# Redesigning a nanobody against a DUF4145 protein

The target is a DUF4145 domain-containing protein from the Bacillus cereus group.

Target sequence: MLKFKEIQINNKGRKNKVKYSYEELLDNFTKDLLNAEPMYIVIKGHLYVEYYMRELLEAVVEKPQYMPNLNFANKVKWLATLDVIDEKTKNALEAINKLRNNYAHELMLKLTLDDIHKFIQKFSREDQEVIKGKVKERGAEEDRQLHYAFILIFARLSGILDFRVQKKSIE

Starting nanobody, numbered sequentially: QVQLVESGGALVQPGGSLRLSCAASGFNFDNAIMRWYRQAPGKEREWVAGMFVIMGYTSYEDSVKGRFTISRDDARNTVYLQMNSLKPEDTAVYYCNVEYKGDYWGQGTQVTVSS

Folding the sequences together gives this model.
């Protein structure tokens, strides 16, 4: 049985689940994954990102109780179709999904520094500079670009959700 | 423990600029959501801008987008609101807010845009 029952991401949508604050999730993500092996970052980061994509879809859709179970790729397509995310964010999410799919299925696959660099190149130039700047700021090793790429996208999705909540409370 | 202190509010002419500061302490600044709100006389408090500090993600209410910029100073644990092209409609008390295991508010700083 998994030790992480408090964080449940499933394909059945928003059922009566444990809700976590943004700060709790971000603290766990940054603390637990800072020194993690690259593949562990990819697998867990993909789950955290998918959690927030589900939350975003549920916030945008008028009747979320009727929403079908969507895989990661279809969540990205619908968020882009609904203009919830911009093109650079869509491309980054697609890269996250491809990275996870290419390297999570085999016992012998390991992410190299070259794999990480190719992945980062899928981000916009602006986002690449933010990621590299954070690595320099923290004095981290270059492979931590992977870690900060996931934090960037996680923070962006969380911010889009927060903005929609704040805008809705005004109206 | 959580403390937010706004400063920089002033009287300015239309078209002028002003920079507000929010000095923060008592929480992990890097993992916080920092927000600016404003409240005009007789109106509800409204959200103006926000920053997810960790990666500098920012978002703005439509009426201030392009005129206001939120930024940070990591060394001072401080968030700024640079307000340009100020209009009489921007007149309000401006509040700093943080969400970090609860909502916390500063005391506010008055901005008045008038001839």
């Amino acid at each position: 049985m998994l030790k992480f029952k408090e964080i449940q991401i499933n394909n059945k949508g928003r059922k009566n689940k444990v809700k976590y604050s943004y700060e709790e999730l971000l603290d766990n993500f940054t603390k637990d994954l800072l020194n993690a092996e690259p593949m562990y970052i990819v697998i867990k980061g993909h789950l955290y990102v998918e959690y927030y994509m589900r939350e975003l879809l549920e916030a945008v859709v008028e009747k979320p109780q009727y929403m079908p179970n969507l895989n990661f790729a279809n969540k990205v397509k619908w968020l882009a179709t609904l203009d919830v995310i911009d093109e650079k964010t869509k491309n980054a999410l697609e890269a996250i999904n491809k990275l996870r799919n290419n390297y999570a299925h085999e016992l012998m696959l390991k992410l190299t520094l070259d794999d990480i660099h190719k992945f980062i190149q899928k981000f916009s130039r602006e986002d690449q500079e933010v990621i590299k700047g954070k690595v320099k700021e923290r004095g981290a090793e270059e492979d931590r670009q992977l870690h900060y790429a996931f934090i960037l996208i996680f923070a962006r999705l969380s911010g889009i959700l927060d903005f929609r909540v704040q805008k809705k409370s005004i109206e | 423990q959580v403390q937010l202190v706004e400063s920089g509010g002033a009287l300015v002419q239309p078209g002028g600029s002003l920079r507000l500061s929010c000095a923060a302490s008592g929480f992990n600044f890097d993992n916080a959501i920092m927000r600016w709100y404003r409240q005009a006389p007789g109106k509800e408090r409204e959200w103006v801008a926000g920053m997810f500090v960790i990666m500098g993600y920012t978002s703005y209410e439509d009426s201030v987008k392009g005129r206001f910029t939120i930024s940070r100073d990591d060394a001072r644990n401080t968030v700024y609101l640079q307000m340009n092209s100020l209009k009489p409609e921007d007149t309000a008390v401006y509040y700093c807010n943080v969400e970090y295991k609860g909502d916390y508010w500063g005391q506010g700083t008055q901005v008045t845009v008038s001839s």

All structures here are computed, and effects on binding are inferred from their interfaces rather than measured.

## D30→E, S59→H and Y100→K

This variant is expected to be a stronger binder than the starting nanobody. In CDR1, E30 preserves the salt bridges to target K134 and R138. In CDR2, S59 rests against target F163, whereas the larger H59 also reaches G159 and hydrogen-bonds to D162. In CDR3, K100 trades tyrosine's packing on target E23 and hydrogen bond to D27 for a salt bridge with E23. The added packing and charge pairing may both help, and all three replacements enter the parent sequence.

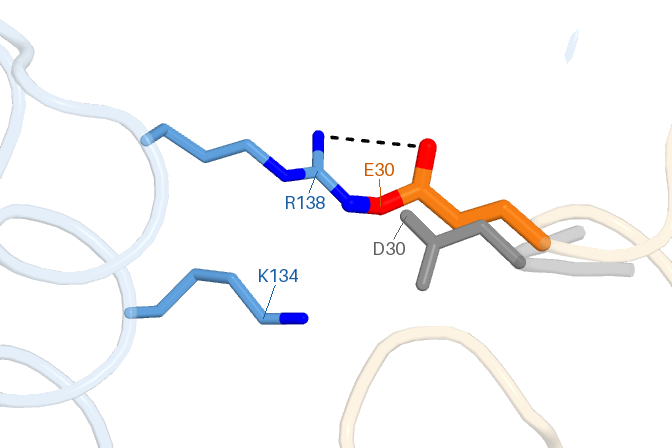
D30→E beside target K134 and R138, with the old side chain gray, the new one orange and target residues blue. Each close-up shows one of several predicted models, with close polar atoms joined by dashes; the discussion ignores those that don't recur across predictions.

## I33→R and H59→F

The expected result is a weaker binder than the parent sequence. R33 in CDR1 keeps isoleucine's contact with target Y22, adding a hydrogen bond to S158 and a salt bridge with D162. F59 lies against target G159, I160 and F163, but its ring cannot supply histidine's hydrogen bond to D162. That loss may outweigh the gains, or arginine may fit poorly. Neither replacement is kept.

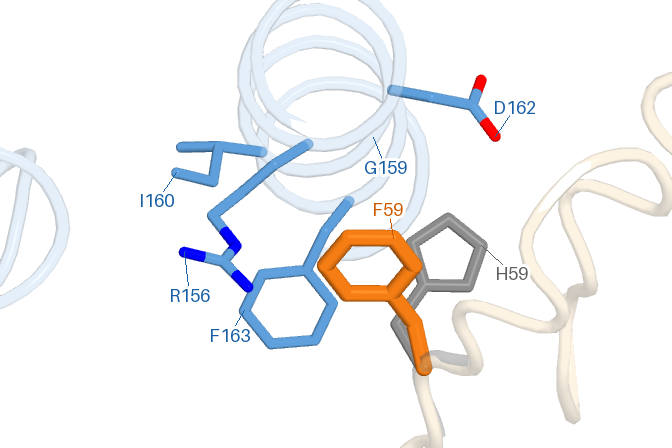
H59→F with target R156, G159, I160, D162 and F163.

## A32→F, Y57→L and D103→E

Together these replacements are expected to weaken binding. F32 in CDR1 reaches target E23, where alanine only grazed Y22. L57 in CDR2 keeps tyrosine's contact with target R156 but exchanges G159 for A155. In CDR3, E103 loses aspartate's salt bridge with target K3, so conserving a charge does not guarantee conserving its partner. The parent sequence stands.

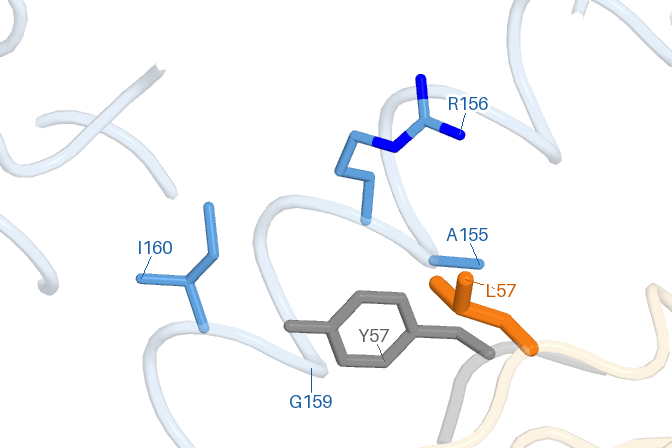
Y57→L with target A155, R156, G159 and I160.

## M55→F, H59→S and E99→D

A weaker binder is expected from this combination. F55 in CDR2 retains methionine's contacts with target K134, I151 and L152, gaining V130 but leaving Y148. S59 gives up the hydrogen bond to target D162 and most of histidine's packing, while position 99 in CDR3 stays marginal. The nanobody also shifts, and its D62 and K100 lose their salt bridges. The variant is dropped, with no single cause identifiable.

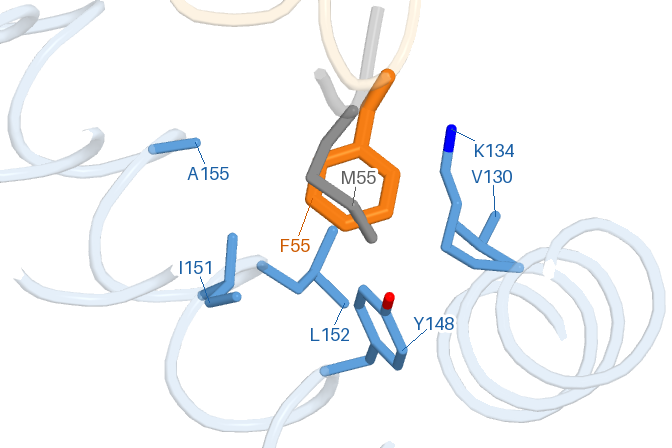
M55→F with target V130, K134, Y148, I151, L152 and A155.

## I54→G and D103→E

This variant is expected to be a much weaker binder and is discarded. G54 in CDR2 keeps the backbone hydrogen bond to target K134, but has no side chain to replace isoleucine's packing against L26 and I151. Uncovering this hydrophobic patch and loosening the loop could both be costly. Binder positions 103 and 100 also lose their salt bridges, to target K3 and E23 respectively.

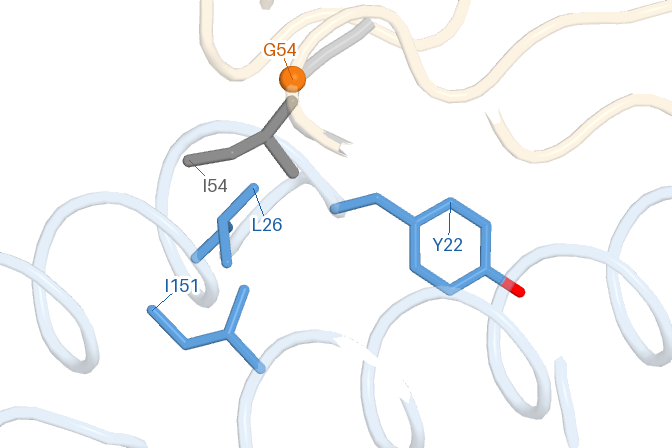
I54→G with target Y22, L26 and I151.

## E30→T and F52→Y

Binding is expected to be weaker, so the parent sequence stays. Neutral T30 forfeits the salt bridges to target K134 and R138. In CDR2, F52 lies against target Y22, S158, G159 and D162; tyrosine leaves D162, reaches A155 and hydrogen-bonds to S158 and G159. The nanobody moves, however, and its H59 separates from target F163. The new hydrogen bonds apparently do not repay these losses.

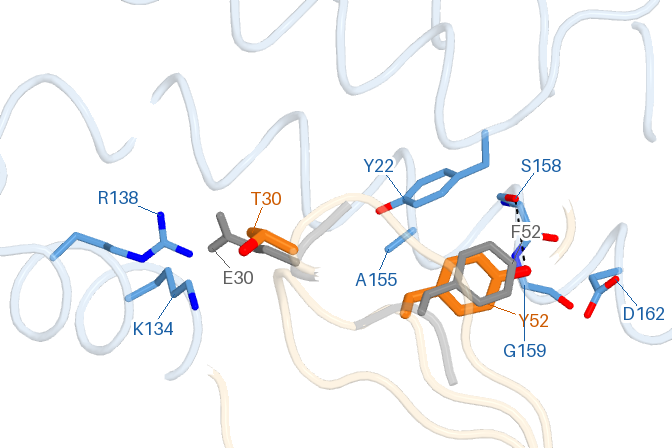
F52→Y and E30→T with target Y22, K134, R138, A155, S158, G159 and D162.

## H59→N and K101→R

Here the expectation is a weaker binder. R101 in CDR3 forms a salt bridge with target E24, which lysine only brushed. N59, although polar, does not reproduce histidine's hydrogen bond to target D162 and contacts only F163. The binder's framework residue D62 also loses its salt bridge with target K167. These losses plausibly exceed the gain, and the pair is set aside.

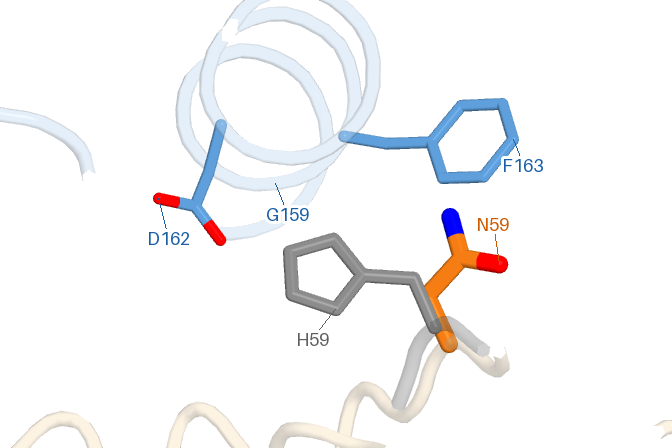
H59→N with target G159, D162 and F163.

## N31→S, F52→Y and K101→R

The variant is expected to bind more weakly and is not retained. S31 in CDR1 preserves asparagine's packing on target L26 and hydrogen bond to D27, while R101 finds no lasting partner this time. Y52 again hydrogen-bonds to target S158 and G159, and again binder R35 and E61 lose contact with target Q166 and I170. The recurrence suggests that a bulkier residue 52 unsettles other parts of the interface.

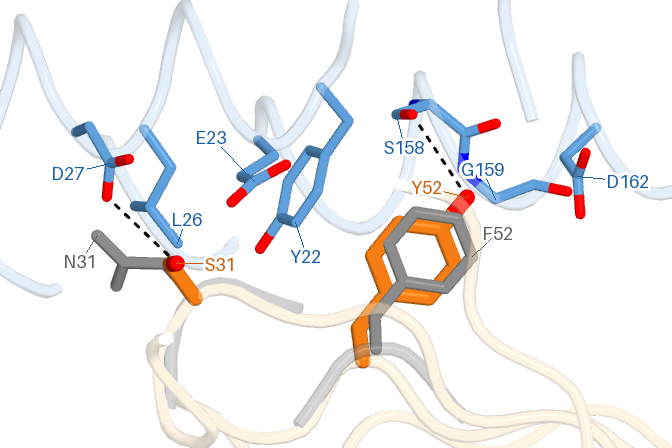
F52→Y and N31→S with target Y22, E23, L26, D27, S158, G159 and D162.

## H59→V and G102→F

Relative to the parent sequence, this is expected to be a weaker binder. Short, nonpolar V59 only skims target G159, giving up histidine's interactions with D162 and F163. F102 in CDR3, like the glycine it replaces, makes no consistent target contact, so its added bulk offers no visible compensation. Both replacements are dropped.

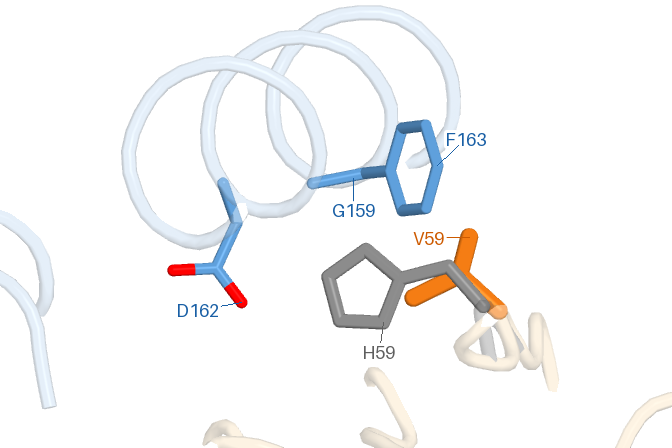
H59→V with target G159, D162 and F163.

## R35→E and K101→Q

A much weaker binder is expected, and the parent sequence is unchanged. R35 in CDR1 pairs with target D162, and glutamate turns that attraction into an encounter between like charges. E35 does find target K167, but the nanobody shifts and framework residues Y37 and W47 lose their hold on target Q166. Since Q101 gives up only a glancing contact with target E24, the charge reversal is the likelier cause.

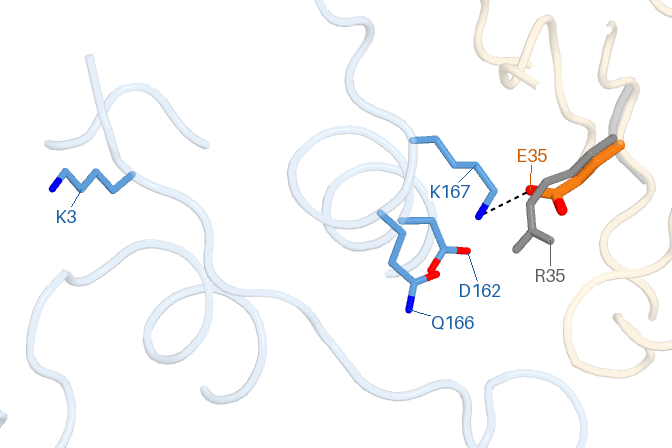
R35→E with target K3, D162, Q166 and K167.

## F52→V and E99→D

This pair is expected to give a much stronger binder. V52 touches target A155 in place of phenylalanine's broader contact with Y22, S158, G159 and D162, and binder M55 now reaches A155 too. D99 touches target M1, whereas glutamate grazed K5 and E23. The contacts alone do not explain so large a gain, though a smaller residue 52 may let CDR2 settle more comfortably against the helix. Both replacements join the parent sequence.

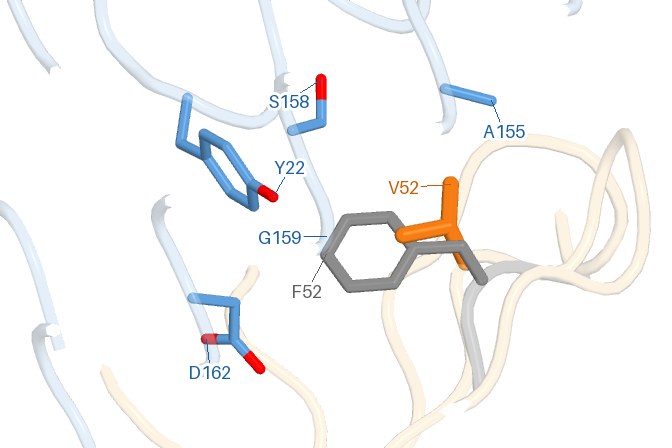
F52→V with target Y22, A155, S158, G159 and D162.

## I54→T, D99→L and K100→R

The variant is expected to be about as strong a binder as the parent sequence, which is retained. T54 keeps the backbone hydrogen bond to target K134, trades I151 for L26 and adds a hydrogen bond to Y22. L99 leaves target M1 and barely reaches D162, while R100 turns lysine's packing on target E23 into a salt bridge. The nanobody shifts, gaining contacts with target F163 and K167 but losing those with Q166, so the changes may cancel.

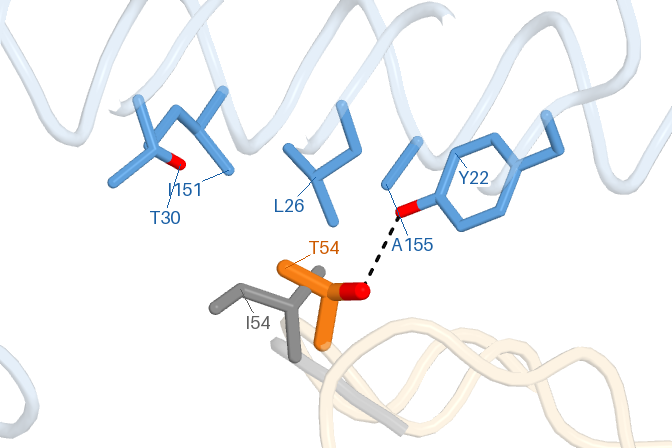
I54→T with target Y22, L26, T30, I151 and A155.

## N28→T and M55→F

These replacements are expected to make a stronger binder, and both pass into the parent sequence. Position 28 in CDR1 only brushes target D27 before and after. F55 keeps methionine's contacts with target K134, I151, L152 and A155 and extends to V130, while binder Y57 gains a hydrogen bond to target R156. The ring plausibly fills this largely hydrophobic site better. Its earlier appearance in a variant predicted to be weaker came with S59 and F52, so context may matter.

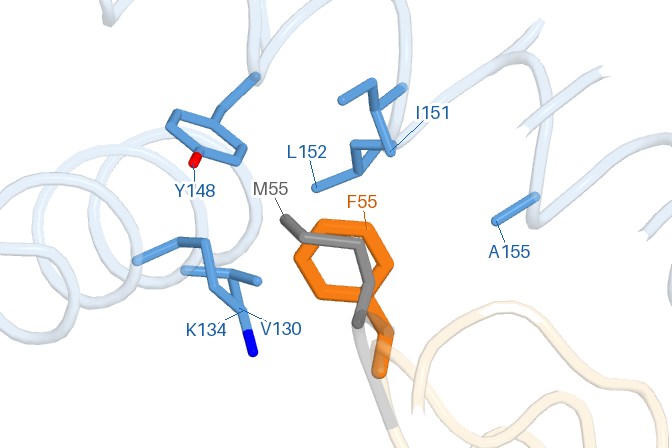
M55→F with target V130, K134, Y148, I151, L152 and A155.

## N31→L and Y57→S

Binding is expected to be much weaker. L31 still lies against target L26 and D27 and reaches E23, but cannot make asparagine's hydrogen bond to D27. Small S57 loses tyrosine's packing on target A155 and R156, along with the hydrogen bond to R156. Binder H59 also loses its hydrogen bond to target D162. Either replacement could account for much of the decline, and neither is kept.

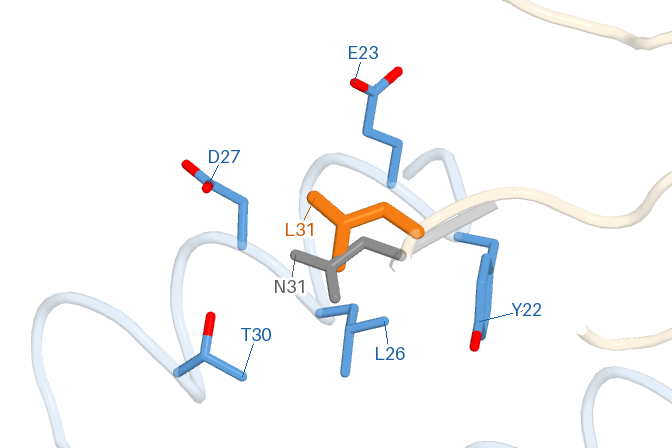
N31→L with target Y22, E23, L26, D27 and T30.

## A32→V, I33→Y and D99→E

The expected outcome is a much weaker binder, leaving the parent sequence in place. V32, like alanine, hardly reaches target Y22, and E99 loses aspartate's faint contacts with target S21 and E23. Y33 keeps isoleucine's packing on target Y22 and D162, adds G159 and hydrogen-bonds to S158. Binder W47 loses target K167, but the contacts offer little explanation for so large a decline. Crowding by the tyrosine is one possibility.

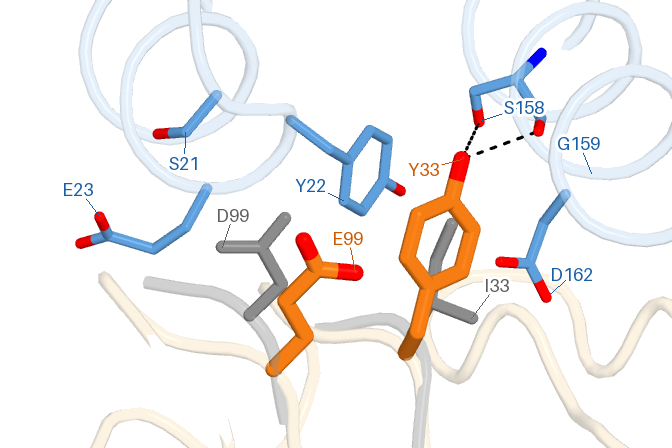
I33→Y and D99→E with target S21, Y22, E23, S158, G159 and D162.

## I54→F and H59→S

This variant is expected to be a weaker binder and is set aside. F54 keeps the contact with target L26 and the backbone hydrogen bond to K134, extending its packing to K134, Y148 and I151. S59 retains target F163 but loses D162, and binder Y57 and D62 lose their polar links to target R156 and K167. With histidine removed at the same time, the effect of F54 itself remains uncertain.

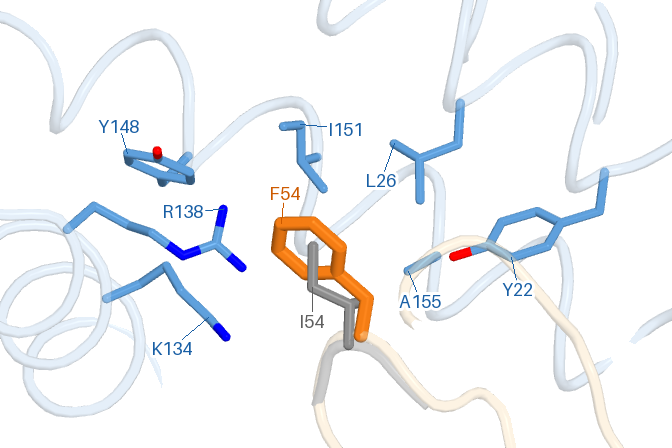
I54→F with target Y22, L26, K134, R138, Y148, I151 and A155.

## F55→Y, D99→L and K100→R

Compared with the parent sequence, a weaker binder is expected, and the replacements are not adopted. Y55 hydrogen-bonds to the backbone of target Y148 but loses A155. L99 stays marginal. R100 packs against target E23 and pairs with D27, where lysine only grazed S21, while binder K101 loses its packing on target E24. Because L99 and R100 appeared earlier without a net predicted cost, a hydroxyl in the hydrophobic site is a reasonable, unproven suspect.

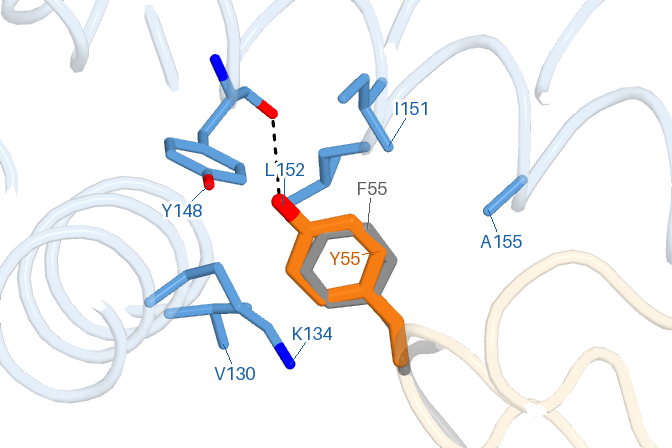
F55→Y with target V130, K134, Y148, I151, L152 and A155.

## The resulting design

The best design carries N28→T, D30→E, F52→V, M55→F, S59→H, E99→D and Y100→K. Its interface is modelled with confidence, and it is expected to be a much stronger binder than the starting nanobody.

Final sequence: QVQLVESGGALVQPGGSLRLSCAASGFTFENAIMRWYRQAPGKEREWVAGMVVIFGYTHYEDSVKGRFTISRDDARNTVYLQMNSLKPEDTAVYYCNVDKKGDYWGQGTQVTVSS

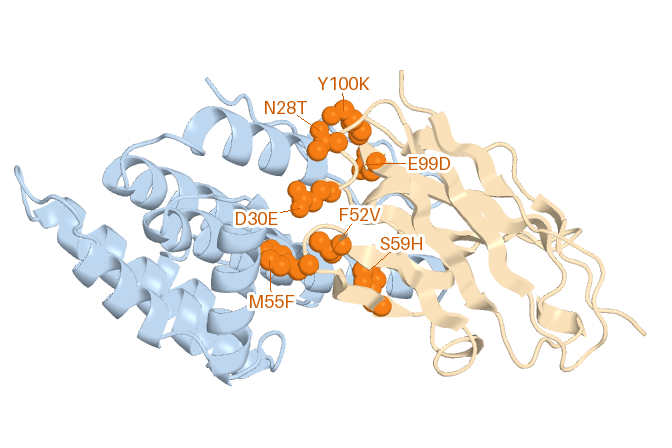
The final complex, with the target pale blue, the binder pale orange and side chains that differ from the start as orange spheres.

## What the predictions favor

Every variant combines replacements, so preferences at individual positions are inferences. The predictions favor a closely fitted CDR2 against the target's helices. That means a small hydrophobic residue at binder position 52 beside target Y22 and A155, isoleucine or perhaps threonine at 54 against L26, and phenylalanine at 55 among V130, I151 and L152. Binder Y57 suits target R156, and H59 combines packing on target F163 with a hydrogen bond to D162.

Around this core, the predictions favor complementary polar groups: an acid at binder position 30 for target K134 and R138, a hydrogen-bonding side chain at 31 for D27, and arginine at 35 for D162. Framework residues Y37, W47, E61 and D62 engage the target's stretch from F163 to I170. CDR3 contacts are more changeable, with binder K101 pairing with target E24 in the final model.

The predictions argue against an acid at binder position 35, against stripping the side chain at 54 or 57, and against replacing H59. Added bulk at 33 or 52 also fares poorly, even when it brings new hydrogen bonds.